The copper chaperone PCu(A)C from Brevundimonas posed a problem of mixed chemistry. Its site combined methionine-rich strands with loops that presented basic side chains, prolines and exposed backbone. A binder had to cover the nonpolar surface while compensating any polar groups it cut off from water.

Target sequence: MKRLFALTALSAAALALAACGQPAEKSTEAAKDAAVAPGTVQVADAWCRPTPNGAKVGGCYLTLTAGSDDRLVSVSTALAQSAEVHEMKMENGIMSMAHLHDGLPLPAGTPVELKPGGNHIMLMGLRDPLVDGRIASFTLTFEKAGPISVHAAIKQPPVVDSEE

Starting minibinder, 91 residues: DLEKLFDELIKKVKEVFKELFEEMKDVKSEFTYQDVVDFLDQFKGQSNADLKDALMQIVMIDKFQFPKHEDSIDKARERVMKLLMEYVKKQ

Predicted structure:
């Protein structure tokens, strides 16, 4: 009876048959090595600022990494009458904000940040305020990857004294 | 020095918005000049990145909230963005 537990030695022989550890490792690490699969877009760190009292405009931020060359074409949400991607640009020494009518290019494998002081998502004609601690949901539509749902945390940004 | 430059920027921005809300006084809205003042005062002593983001948010006044005033809103936005650029250059 106690020597029937020498089946653990037969399990060691099964390990000799098993380049099996490699298949398990492959499935776990392949997702991380690939970064982002072709024809998809990874959305990370999505958040929106709470709306100022009485205002009907919200600002949202996130990071996009496309697996193959793509373009963010449009933004839509039930929360607002419209949503747009805006850019901050310098033209002839003049700082301006403008709607990206042609969308936002996403070079393959390059994270594209939408962040405070830079490119961002603007929600206009908000039906209800964006409230700290809640979720803002919207859809990003990509030229190749198609529609992707985003659930952004509504939060105050941390106090930052070194962000440039 | 930097605190004085910040206070000067905020004062000038408040003046732009004060003039804008006077032009838009025909519109009854839940978004008022005092709401702008209260919002801007939250950023006293904040980083330049937070200030830029705050100003970009507050200048995007919803056209459906203030119909007939798109030109005035656009002009006020341009004035604020110019003031912000001048402030950034002085640092």
């Amino acid at each position: 009876m106690k020597r029937l537990f020498a089946l653990t030695a037969l399990s060691a022989a099964a390990l000799a048959l098993a380049a099996c550890g490699q298949p398990a490792e492959k499935s776990t690490e392949a997702a991380k090595d690939a970064a982002v699969a072709p024809g998809t877009v990874q959305v990370a760190d999505a958040w929106c600022r709470p709306t100022p009292n009485g205002a009907k405009v919200g600002g949202c931020y996130l990071t996009l990494t496309a697996g193959s060359d793509d373009r963010l074409v449009s933004v839509s949400t039930a929360l607002a009458q419209s949503a747009e991607v805006h850019e901050m640009k310098m033209e002839n020494g003049i700082m301006s904000m403008a709607h990206l009518h042609d969308g936002l290019p996403l070079p393959a494998g390059t994270p594209v940040e939408l962040k405070p002081g830079g490119n961002h998502i603007m929600l206009m004609g908000l039906r209800d305020p964006l409230v700290d601690g809640r979720i803002a949901s919207f859809t990003l539509t990509f030229e190749k990857a198609g529609p992707i749902s985003v659930h952004a945390a509504i939060k105050q940004p941390p106090v930052v004294d070194s962000e440039e | 020095d930097l605190e004085k430059l910040f206070d000067e920027l905020i004062k000038k921005v408040k003046e732009v918005f004060k003039e804008l809300f006077e032009e838009m006084k025909d519109v009854k809205s839940e978004f008022t000049y005092q709401d702008v003042v209260d919002f801007l005062d939250q950023f006293k002593g904040q980083s330049n990145a937070d200030l830029k983001d705050a100003l970009m948010q507050i200048v995007m006044i919803d056209k459906f909230q203030f119909p007939k005033h798109e030109d005035s809103i656009d002009k006020a936005r341009e004035r604020v963005m110019k003031l912000l650029m001048e402030y950034v250059k002085k640092q």

All structures and outcomes here were computed, and none was confirmed by experiment. Each mutant was made from the best design so far, called the template, and compared with it. Mutations always refer to the binder.

## Mutant 1: Q65Y

The short version for Q65Y was worse predicted binding. In helix 3, Q65 had hydrogen-bonded to the backbone of target G54 and K56, whereas tyrosine found no lasting partner. The binder shifted, and its E30 lost a salt bridge to target K56. The ring probably could not reproduce the amide's fit against this loop, and the starting design remained the template.

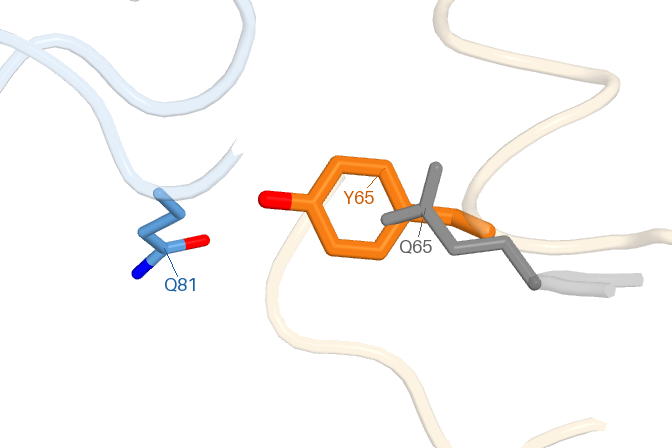
Q65Y near target Q81, with the old binder laid onto the new pose, the old side chain in gray, the new in orange and the target residue in blue. Dashes in these pictures mark polar contacts in a single prediction; only those that persist from model to model count as bonds in the text.

## Mutant 2: D53E

Applied to this binder, D53E was predicted to benefit binding. The longer acid in helix 3 kept the hydrogen bond to target Y61 and added one to the backbone of G117, but gave up the salt bridge to R49. The pose shifted, bringing binder F39 and F43 against target R49, so the gain may have come from the wider rearrangement. This mutant became the template.

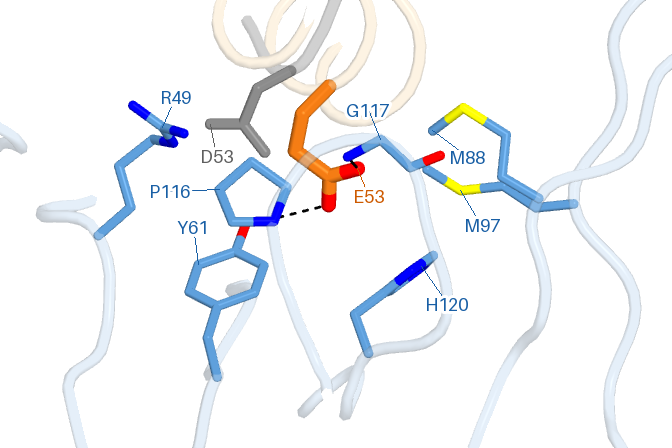
D53E among target R49, Y61, P116 and G117.

## Mutant 3: K52F

For K52F, predicted affinity went sharply down. K52, in helix 3, had rested against target M95, but the mutant could not be placed reliably on the target. A rigid ring may have fitted poorly where a flexible chain had lain, although no new contacts were available to test that idea. Lysine was retained.

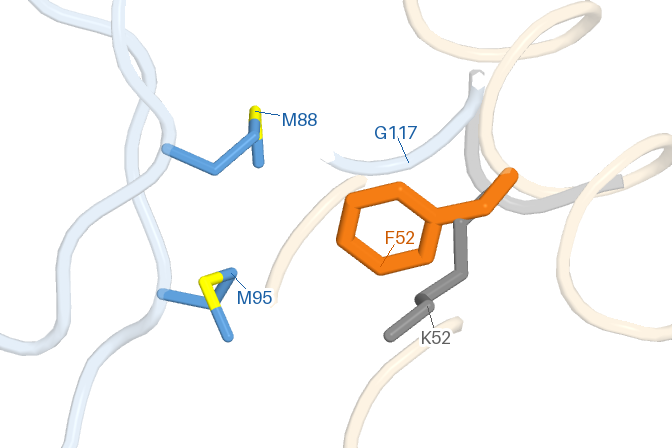
K52F beside target M88, M95 and G117.

## Mutant 4: E30D and F31L

In short, E30D with F31L was expected to make binding much worse. In this binder loop, E30 had only grazed the target, while F31 had lain against target P52, G54 and A55. No dependable arrangement emerged for the mutant, which was dropped. Loss of the flat aromatic face was a plausible cause, but the two effects were not separated.

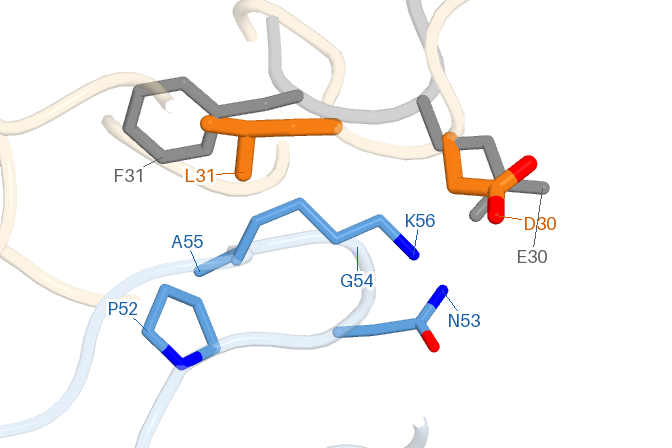
F31L and E30D along the target loop from P52 to K56.

## Mutant 5: F31V and A49M

Together, F31V and A49M were predicted to be highly detrimental to binding. Valine removed the same ring, while methionine added bulk in helix 3, where alanine had just reached target P116 and G117. The binding mode became uncertain, leaving both lost packing and crowding as possible explanations. The template stood.

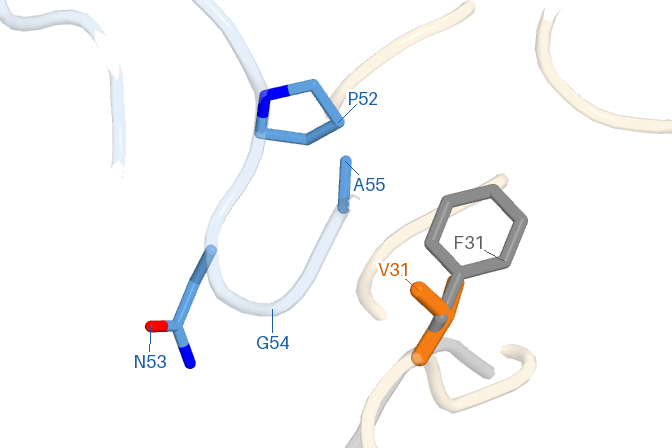
F31V beside target P52, N53, G54 and A55.

## Mutant 6: F64Y and Q65N

The predicted affinity for F64Y with Q65N fell steeply. In helix 3, F64 had nestled among target K56, V57, M124 and G125, next to the backbone hydrogen bonds made by Q65. An added hydroxyl might have been hard to bury, or a shorter amide unable to reach, but without a trustworthy complex neither could be blamed. Both were discarded.

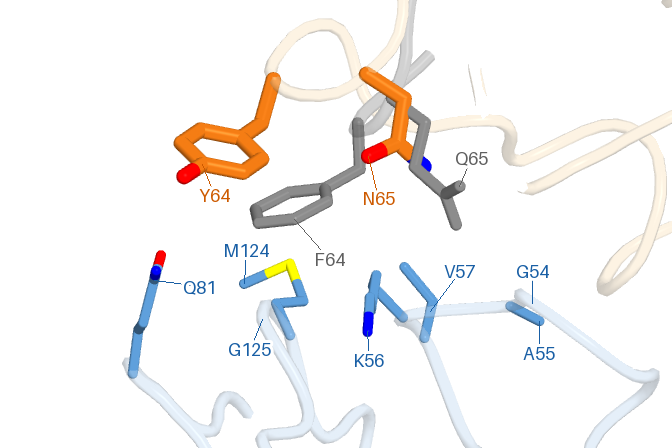
F64Y and Q65N, laid onto the template's pose, with target G54, K56, V57, M124 and G125.

## Mutant 7: D35H, Q65I and M81Y

The verdict on D35H, Q65I and M81Y was much worse modelled binding. D35 in helix 2 had hydrogen-bonded to target N53, Q65 had held the nearby backbone, and M81 in helix 4 had touched target M95. Isoleucine could offer no side-chain hydrogen bond, but the mutant had no well-defined position from which to apportion the loss. The template was unchanged.

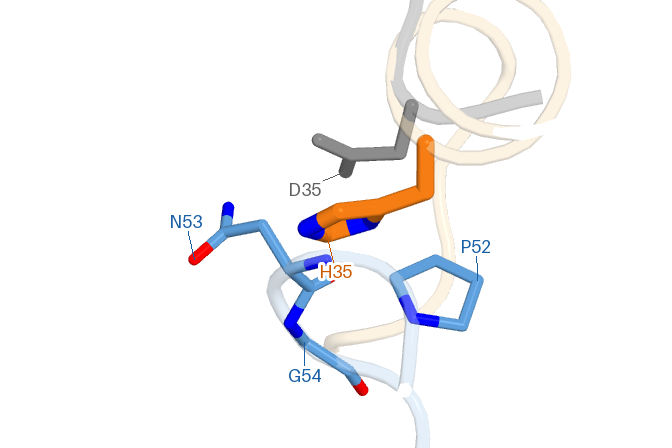
D35H, laid onto the template's pose, near target P52, N53 and G54.

## Mutant 8: D35N

Applied alone, D35N was predicted to harm binding severely. It removed the charge facing target N53 while preserving size and some capacity for hydrogen bonding. Even so, no reliable complex was obtained, and the contacts did not explain so large an effect. The template kept its aspartate.

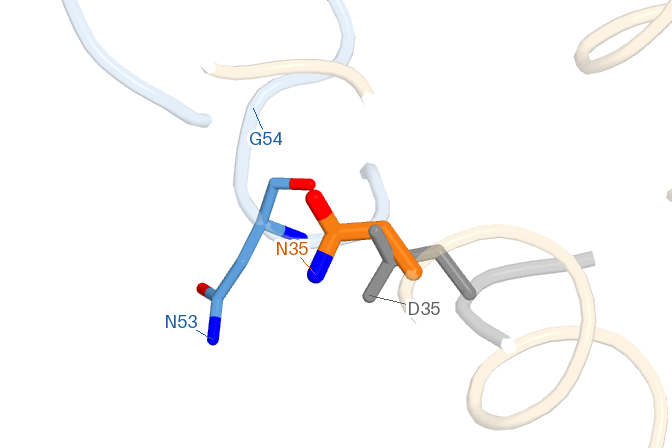
D35N next to target N53 and G54.

## Mutant 9: M81Y

With M81Y alone, computed affinity dropped far below that of the template. The original contact, binder M81 against target M95, had paired pliable nonpolar chains. A stiff, bulky phenol perhaps could not adapt in the same way, though the mutant's placement was too uncertain to show this. Methionine stayed.

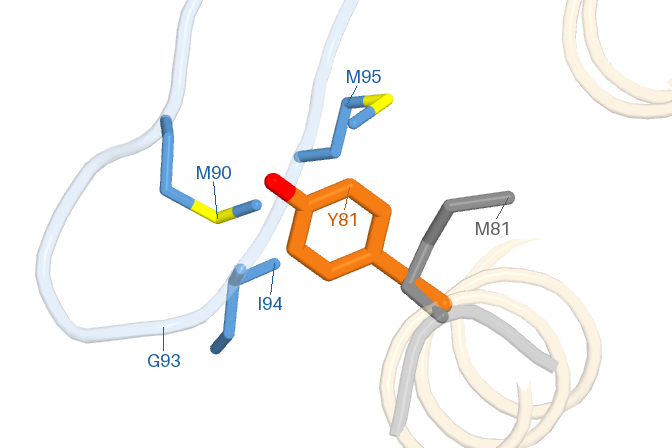
M81Y, laid onto the template's pose, near target M90, I94 and M95.

## Mutant 10: E30D, D50Y and E53D

In short, E30D, D50Y and E53D were predicted to weaken binding greatly. Position 30 remained peripheral, and D53 kept the partners of E53. In helix 3, Y50 spread over target W47, R49, P116 and P157 and hydrogen-bonded to Q156, but the salt bridge from D50 to target R49 was gone. Binder F39 and F43 also left that arginine. The broader contact apparently did not repay these losses, although no mutation was isolated. The set was rejected.

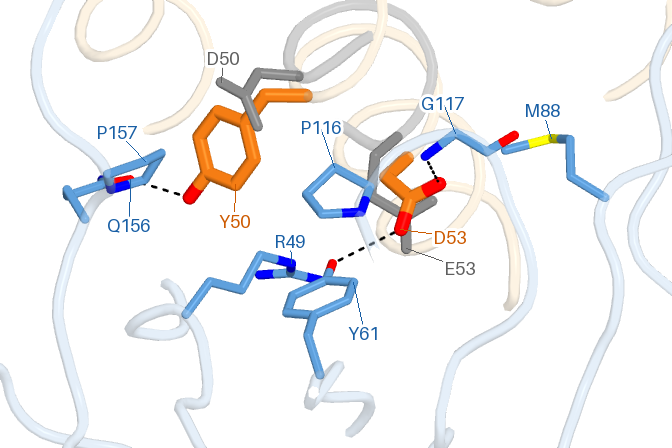
E53D and D50Y among target R49, Y61, P116, Q156 and P157.

## Mutant 11: E30D, D35N and Q57L

In this binder, E30D, D35N and Q57L were predicted to be strongly beneficial for binding. D30 still only skimmed the target, and N35 touched target N53 without the former hydrogen bond. In helix 3, L57 exchanged a hydrogen bond to the backbone of target V57 for packing against P52. Binder K52 also gained a hydrogen bond to the backbone of target G117, and binder K82 met target I94.

Leucine against a proline ring offered a plausible hydrophobic gain, but Q57L was never tested alone. D35N had fared badly by itself, so its effect seemed to depend on context. All three mutations entered the template.

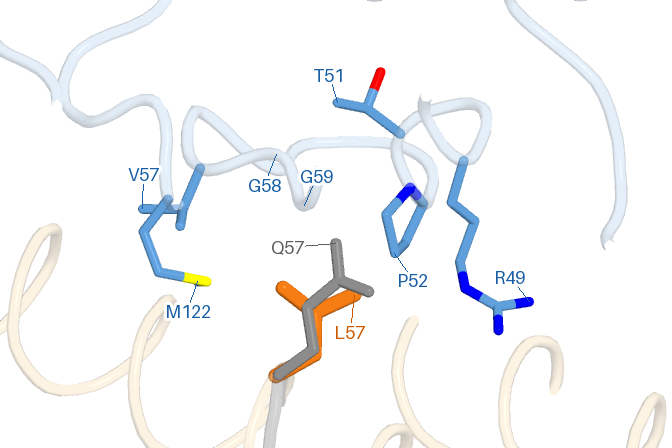
Q57L among target R49, P52, V57 and M122.

## Mutant 12: E53D and M56F

For E53D with M56F, predicted affinity went up. In helix 3, F56 kept the methionine's contacts with target M88 and M97 and extended to M95 and S96, while binder M60 gained target H86 and M124. D53 preserved the salt bridge to target R49 that E53 had by then formed, kept the hydrogen bond to Y61 and added one to the backbone of G117. Aromatic rings pair well with methionine sulfur, but either mutation could have supplied the gain. Both were carried forward.

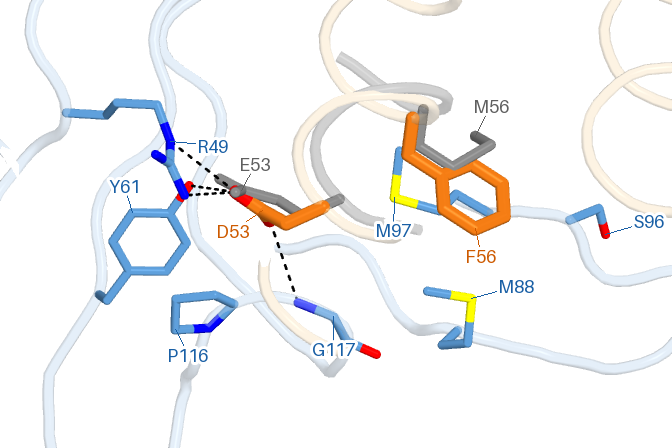
E53D and M56F with target R49, Y61, M88, S96, M97 and G117.

## Mutant 13: N35S, Q65E and R77W

In brief, N35S, Q65E and R77W were predicted to weaken binding. S35 gained a hydrogen bond to the backbone of target N53, and W77 in helix 4 kept one to the backbone of target M95. E65 formed a salt bridge with target K56 but lost the backbone bonds to G54 and K56, and binder K82 left target I94. An ion pair may have been a poor substitute for an amide able to donate hydrogen bonds, though the other mutations could have contributed. None was kept.

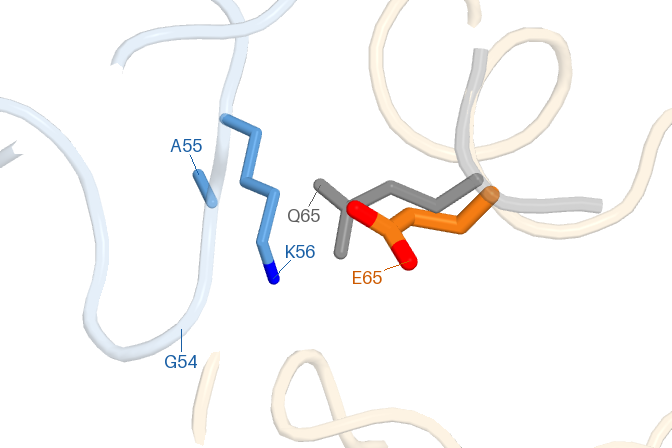
Q65E beside target G54, A55 and K56.

## Mutant 14: N35D, S47P and F56Y

Applied together, N35D, S47P and F56Y were expected to be very detrimental to binding. D35 recovered its hydrogen bond to target N53, and Y56 made one to the backbone of target M95. However, binder F43, K52 and M60 lost their packing against target R49, G117 and M124, respectively. Loop position 47 had no persistent contact before or after. Proline may have constrained that loop, or the hydroxyl may have disturbed the fit among the methionines. The template was retained.

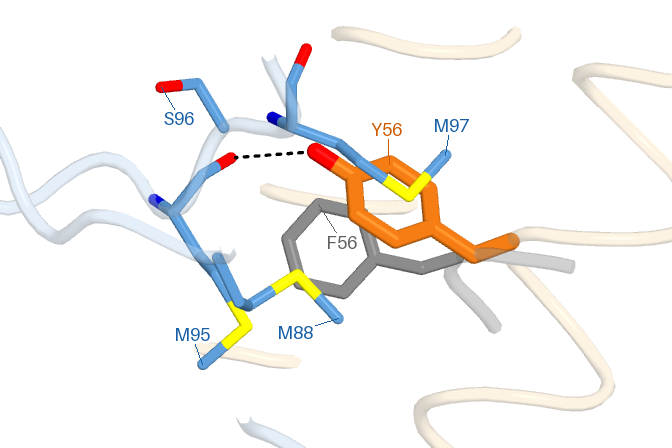
F56Y against target M88, M95, S96 and M97.

## Mutant 15: A49M, M81K and K82L

Modelled affinity for A49M, M81K and K82L pointed steeply down. The mutations added bulk near target P116 and G117, put a charge where helix 4 had met target M95, and replaced the lysine lying against target I94. Burying the new charge could have been costly, but no credible complex emerged to settle the cause. The mutant was set aside.

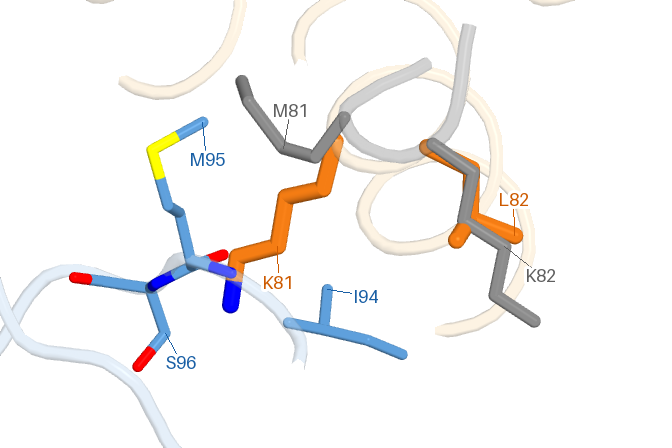
M81K and K82L, laid onto the template's pose, near target I94, M95 and S96.

## The resulting design

Mutant 12 was the best overall, with much better predicted binding than the start and a confidently modelled interface. It carried E30D, D35N, M56F and Q57L, position 53 having returned to aspartate.

Final sequence: DLEKLFDELIKKVKEVFKELFEEMKDVKSDFTYQNVVDFLDQFKGQSNADLKDALFLIVMIDKFQFPKHEDSIDKARERVMKLLMEYVKKQ

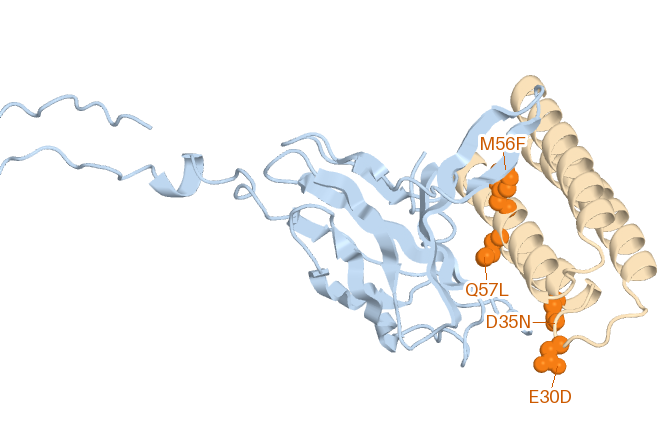
The final complex, with the target in pale blue, the binder in pale orange and the side chains changed by E30D, D35N, M56F and Q57L as orange spheres.

## What the target asked of a binder

The predictions favored a nonpolar face on helix 3. Binder F56 and M60 covered the target's methionine-rich strands, L57 and I61 met target P52 and V57, and F64 reached target V57 and M124. At the flanks, the best design kept aromatic F31 against target G54 and A55, and flexible M81 against target M95.

The favored polar contacts were specific. Target R49 was paired with acids at binder positions 50 and 53 and covered by binder F39 and F43. Either aspartate or glutamate at 53 could hydrogen-bond to target Y61. Glutamine at 65 held the backbone of target G54 and K56, and every mutant that replaced it fared worse.

The predictions argued directly against phenylalanine at binder position 52 and tyrosine at 65 or 81. From combined mutations only, they also cautioned against smaller residues at 31, methionine at 49, proline at 47, lysine at 81 and tyrosine at 50, 56 or 64. Asparagine at 35 fared badly alone yet belonged to the best design, so that position had to be judged together with the mutations accompanying it.